A nanobody against an archaeal L7Ae-family protein

An exposed isoleucine on one helix marks this site on the target, an archaeal protein of the ribosomal L7Ae/L30e/S12e/Gadd45 family. Around it lie a tyrosine, several lysines, the end of another helix and a glutamate. All structures and binding outcomes here are computed, not measured.

Target sequence: MIDLIKEVKDTLKDGKVVLGAEQTTKLMKQGKLNKVFLSSNCKEDVQKDLQKYAKISKVKLVNLSIPNKELGIICKKPFSISMIGVLE

Starting nanobody: DVQLQESGGGLVQAGGSLRLSCAASGSISSFNVMGWWRQAPGKEREFVARINRRGRTVLADSVKGRFTISIDSAENTLALQMNRLKPEDTAVYYCFAMSEGEYWGQGTQVTVSS

Numbering runs sequentially along each chain and follows no antibody scheme. In the starting model, the binder's W37, F96, M98, E102 and W104 surround that isoleucine, I56. Binder N32, R50 and N52 hydrogen-bond to the target backbone at K29, S57 and G31, respectively. Each trial mutates the baseline, the best design so far.

1. The binder changes R to H at position 54, R to D at 56, F to D at 96 and G to E at 101. From what the model says, this likely diminishes binding greatly. The variant has no reliable pose. In the baseline, both CDR2 arginines graze target E88, CDR3's G101 grazes target Y53, and F96 rests on target I56. Placing acids beside a glutamate and against a hydrocarbon side chain could each be costly.

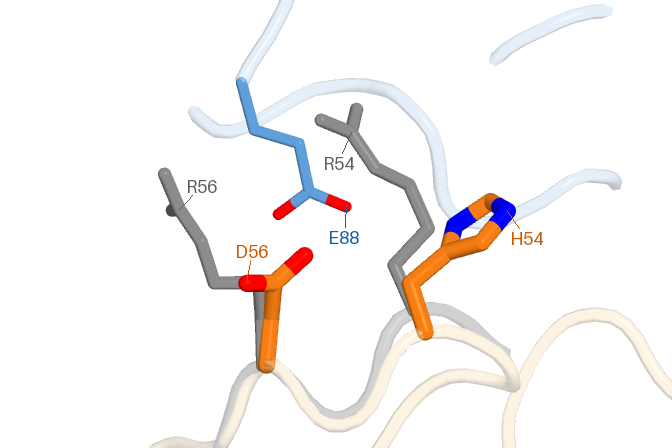
R56D and R54H near target E88, laid onto the earlier pose, with old side chains gray, new ones orange and target residues blue. Only one of the repeated predictions is pictured each time, with dashes for its possible hydrogen bonds; the description keeps to bonds found in a majority of the models.

2. With N to K at position 32 and F to L at 96, predicted binding deteriorates sharply. The binder cannot be placed with confidence. N32, in CDR1, had bonded to the backbone of target K29 and touched Q30. Lysine would bring positive charge to a lysine-rich surface, while leucine offers target I56 less area than phenylalanine does. Either may be responsible.

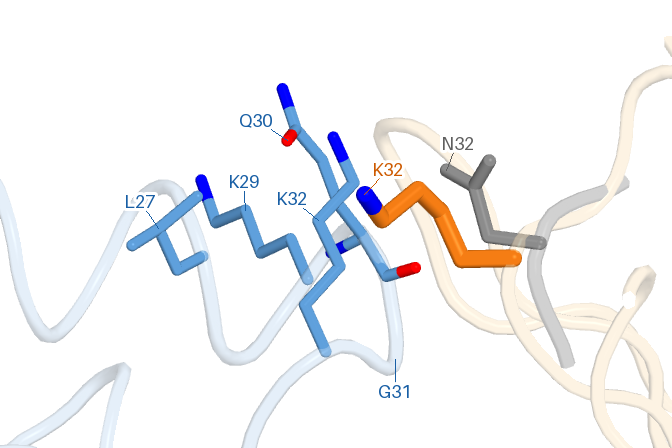
N32K laid onto the earlier pose, beside target K29, Q30, G31 and K32.

3. On the matter of R to K at position 54, F to V at 96 and G to S at 101, modelled binding suffers heavily. Again no dependable pose emerges. Binder positions 54 and 101 had only marginal contacts, so suspicion falls on the short valine, which may not reach target I56 as F96 does.

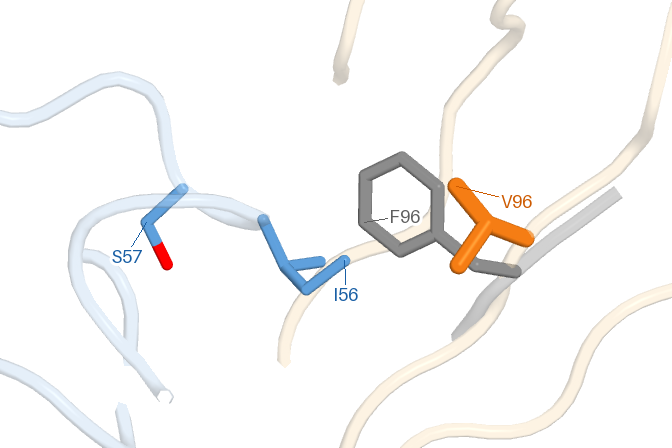
F96V with target I56 and S57.

4. Four mutations come together: V to L at position 33, N to S at 52, M to P at 98 and S to Q at 99. The predicted direction for binding is downward. The pose is uncertain, leaving only the old contacts as evidence. Binder M98 had spanned target K29, Y53, I56 and S57, and N52 had bonded to target G31 and E88. Proline lacks methionine's reach and constrains CDR3, a plausible cost. Binder V33 and S99 had made only glancing contact.

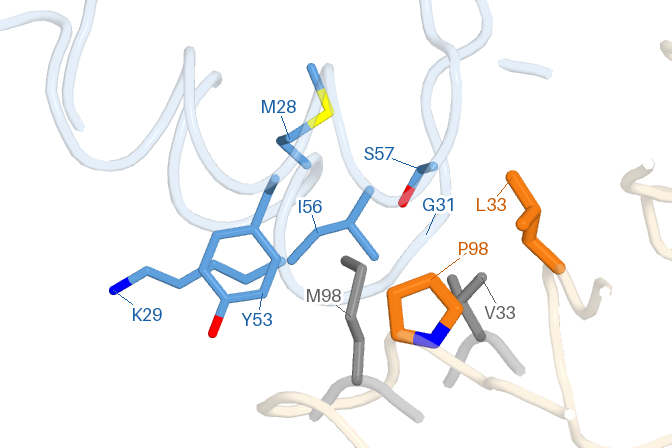
M98P and V33L near target K29, G31, Y53, I56 and S57.

5. According to the model, G to N at position 101 with E to I at 102 likely enhances binding. Binder I102 gives up the salt bridge to target K52 but lies against K52, I56 and now Y53, while N101 only brushes Y53. Elsewhere, binder E100 gains a salt bridge to target K29, N32 leans on K29 and R56 meets target E88, though M98 leaves I56. Covering the tyrosine may contribute, but so may these adjustments. Both mutations enter the baseline.

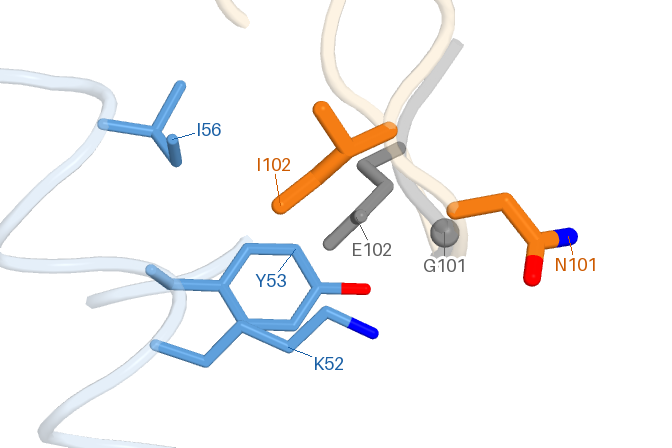
E102I and G101N beside target K52, Y53 and I56.

6. For the variant with N to S at position 32, N to D at 101 and I to F at 102, binding probably deteriorates a great deal. Binder S32 keeps the backbone bond to target K29 but loses the packing against it. D101 still skims target Y53, and F102 meets the same residues as isoleucine did. Such small differences do not explain so large a decline.

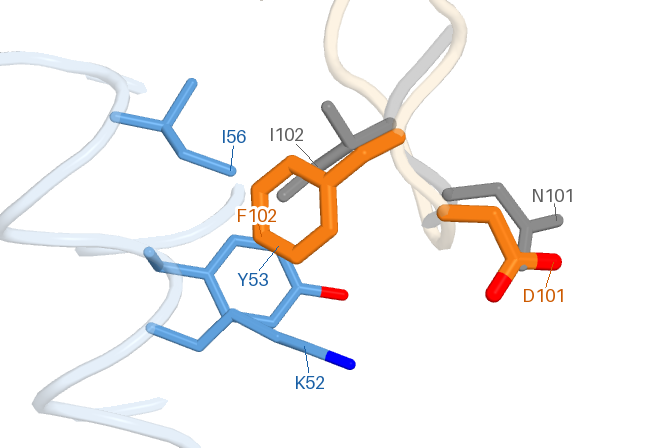
I102F and N101D with target K52, Y53 and I56.

7. With N to M at position 32, R to W at 56 and F to Y at 96, predicted binding suffers badly. Binder M32 touches target Q30 but loses the bond to K29. W56 stays against target E88 without a positive charge to complement it. Y96 keeps its contact with target I56 and adds a hydrogen bond to that residue's backbone, which evidently does not rescue the combination.

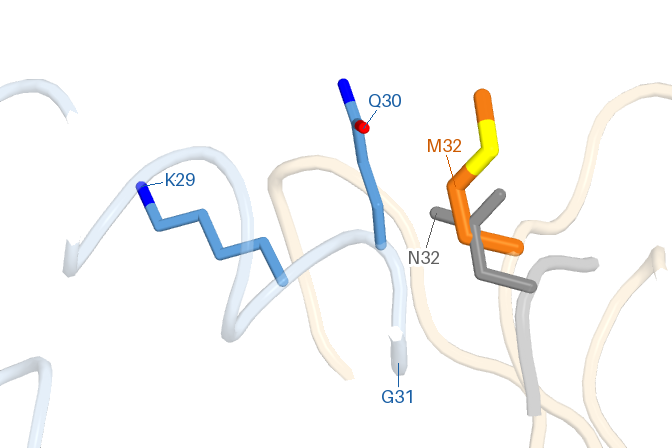
N32M beside target K29, Q30 and G31.

8. Next come V to S at position 33, S to V at 99 and E to Y at 100. Computed binding moves steeply downward. No convincing pose is found. Binder E100 had formed a salt bridge with target K29, which tyrosine cannot do, and a backbone bond to Y53. Binder V33 and S99 had little contact, but replacing them might alter loop shape, so the lost charge is only one candidate.

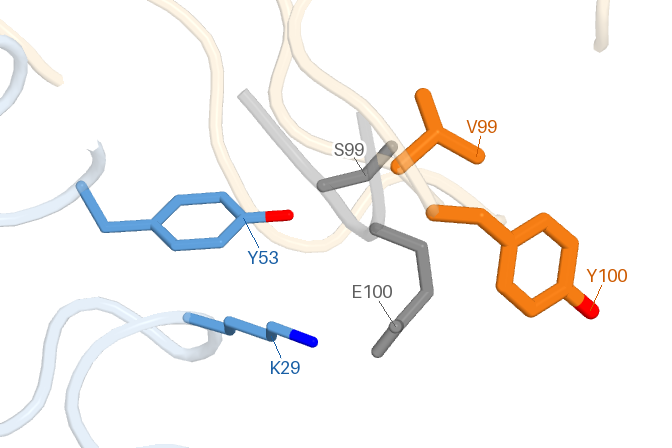
E100Y and S99V near target K29 and Y53.

9. The binder changes V to I at position 33, N to Y at 52, R to K at 56 and S to N at 99. The model suggests that this greatly diminishes binding. It cannot settle on a pose. Binder N52 had bonded to target E88 and the backbone of G31, close quarters where a tyrosine ring may not fit. The other mutations alter R56's contact with target E88 and the lightly engaged positions 33 and 99.

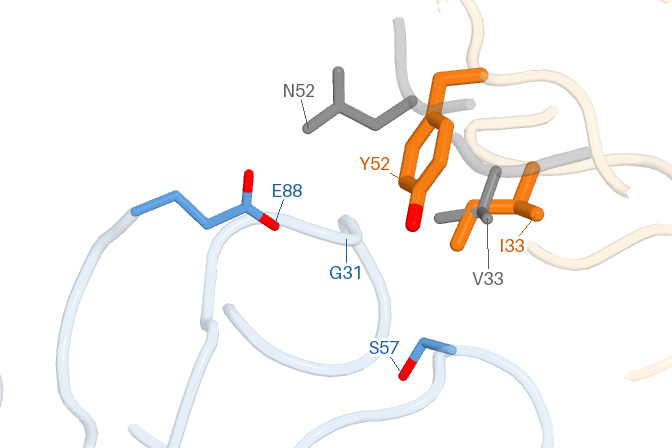
N52Y and V33I near target G31, S57 and E88.

10. For N to G at position 32 with V to K at 58, binding probably persists about unchanged. Glycine loses the bond to target K29 and only skirts K29, Q30 and G31. Binder position 58, previously without steady contact, now touches the target's own K58 and bonds to its backbone, while binder N52 settles against G31. Either gains offset losses or the N32 bond is worth little. Neither mutation is kept.

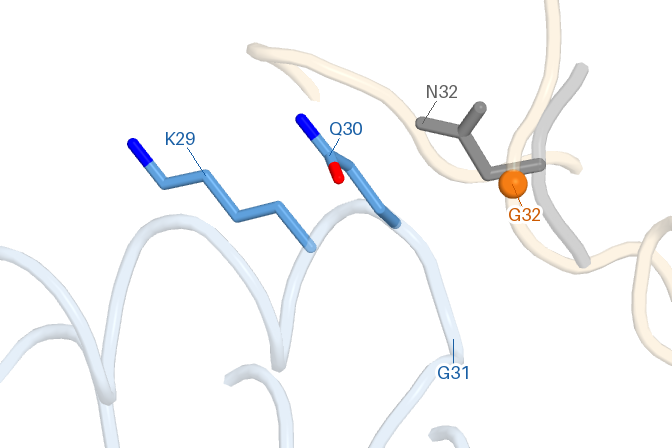
N32G beside target K29, Q30 and G31.

11. When N to G at position 32 is paired with I to D at 102, predicted binding is essentially unaffected. G32 again makes only faint contact. Binder D102 forms a salt bridge with target K52, bonds to Y53 and still lies against Y53 and I56, while M98 regains I56. A short acid thus appears able to pair with the lysine and cover its neighbors. The baseline stands.

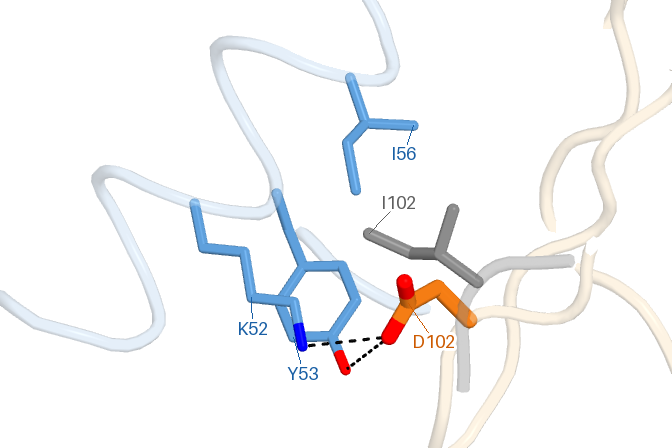
I102D with target K52, Y53 and I56.

12. This trial makes V to Y at position 33, S to D at 99 and N to T at 101. Expected binding falls a long way. The pose is unreliable. None of the original residues had more than a glancing contact, but binder V33 sits close to target G31 and S57, where a tyrosine could crowd the interface. Its effect cannot be separated from the two CDR3 mutations.

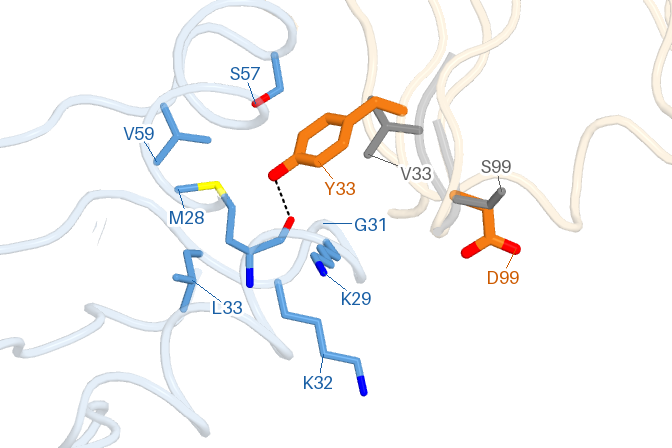
V33Y and S99D with nearby target residues including K29, G31 and S57.

13. By the model's account, N to H at position 32, R to N at 50 and F to M at 96 likely diminish binding. Binder H32 bonds to the backbone of target Q30 in place of K29, and M96 still meets I56. In CDR2, R50 had engaged target S57 and bridged to E88; the shorter, neutral N50 bonds only to the I56 backbone. Binder W37 and N52 also lose their backbone bonds, and R56 leaves E88. The arginine may help hold this polar network together.

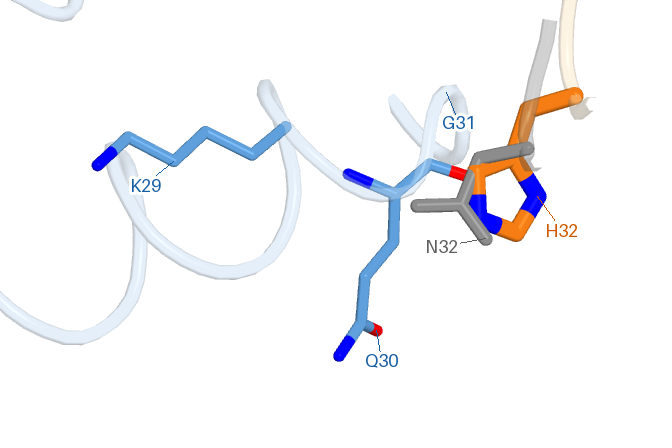
N32H beside target K29, Q30 and G31.

14. For the variant with S to R at position 30 and M to L at 98, binding probably deteriorates. Binder position 30 has no steady contact either way. M98 had reached target K29, Y53 and S57, whereas leucine keeps only Y53. Binder S99 and N101 gain backbone bonds to Y53, but N32 loses packing with target K29 and R56 with E88. Poorer filling of the space between the helices is a reasonable explanation.

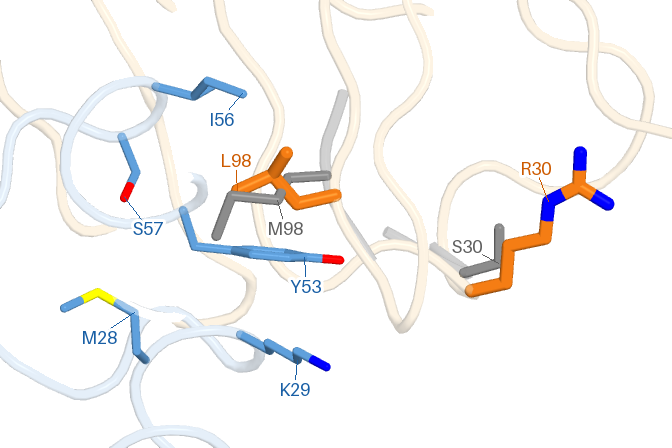
M98L and S30R, with target M28, K29, Y53, I56 and S57.

15. On the matter of N to G at position 32, N to T at 52 and M to I at 98, predicted binding improves. G32 and T52 surrender the asparagines' hydrogen bonds, with T52 resting against target G31. Binder I98 touches both K29 and Y53 of the target, V33 closes onto S57, and E100 gains a backbone bond to K29. Compact side chains may let the surfaces fit more closely, though no single mutation can be credited. All three are carried forward.

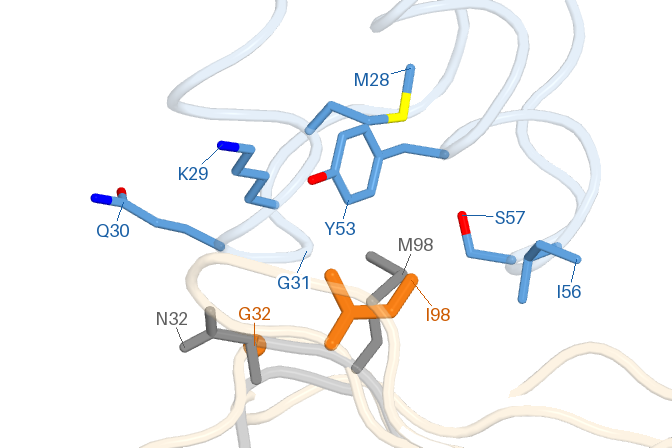
M98I and N32G near target K29, Q30, G31, Y53 and S57.

16. CDR3 changes S to G at position 99, E to K at 100, N to T at 101 and I to D at 102. The predicted direction for binding is upward. Binder D102 bridges to target K52 while touching Y53 and I56, and I98 extends to I56. K100 loses the salt bridge to target K29 and the backbone bond to Y53 but keeps the backbone bond to K29, so an acid there seems dispensable. G99 and T101 remain peripheral. Since D102 brought no net gain in trial 11, the benefit may depend on the surrounding loop. All four join the baseline.

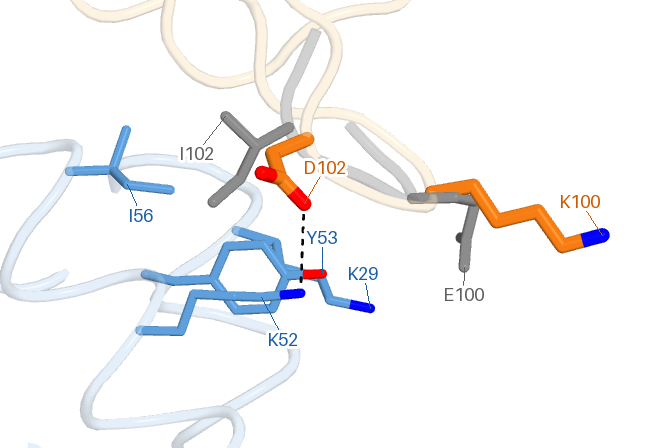
I102D and E100K with target K29, K52, Y53 and I56.

17. The model indicates that R to K at position 53, I to L at 98 and T to N at 101 likely diminish binding. Binder position 53 stays clear of the target, and 101 only brushes target Y53. L98 keeps Y53 but loses target K29 and I56, echoing trial 14. Leucine branches farther from the backbone than isoleucine, and that shape appears to fit less well here.

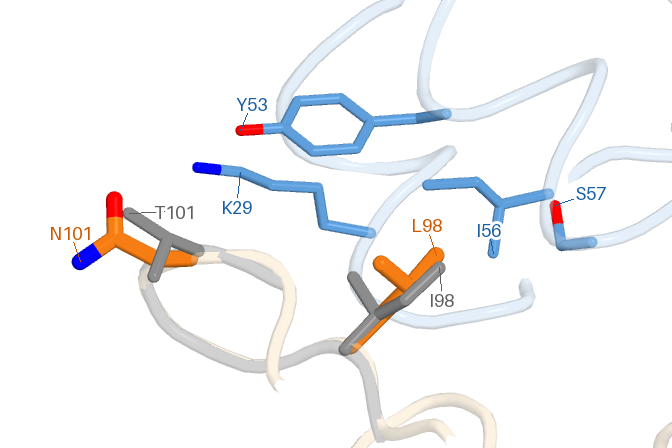
I98L and T101N near target K29, Y53, I56 and S57.

The best design is that of trial 16, with a confidently modelled interface and predicted binding far better than the start's. It carries G32, T52, I98, G99, K100, T101 and D102.

Final sequence: DVQLQESGGGLVQAGGSLRLSCAASGSISSFGVMGWWRQAPGKEREFVARITRRGRTVLADSVKGRFTISIDSAENTLALQMNRLKPEDTAVYYCFAIGKTDYWGQGTQVTVSS

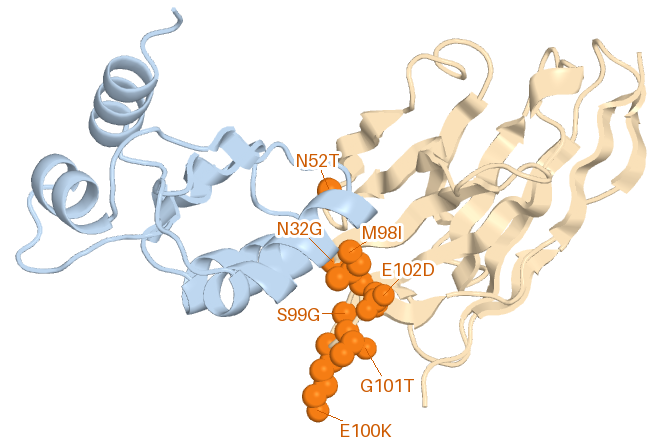
The final complex, target pale blue and binder pale orange, with side chains that differ from the start as orange spheres.

The predictions favor a hydrophobic enclosure for target I56, built from binder W37, F96, I98 and W104, with W37 also bonding to its backbone and F47 resting on target K58 nearby. Position 98 does best with a side chain that spans target K29 and Y53, as isoleucine does. Position 102 should cover Y53 and I56, and aspartate adds a salt bridge to K52.

On the polar side, the models favor binder R50 for the backbone of target S57 and R56 for a salt bridge to E88. Near target G31 they favor compact residues: G32, V33 and T52. Binder position 100 bonds to target K29 through its backbone and need not be acidic. Binder R54 lies near the like charge of target K32, a possible remaining strain.

The predictions discourage replacing F96, V33 or R50, placing leucine or proline at 98, and adding bulk at 32 or 52. Each warning comes from mutations made in groups, so it is firmest where the pattern recurs, as at positions 33, 96 and 98.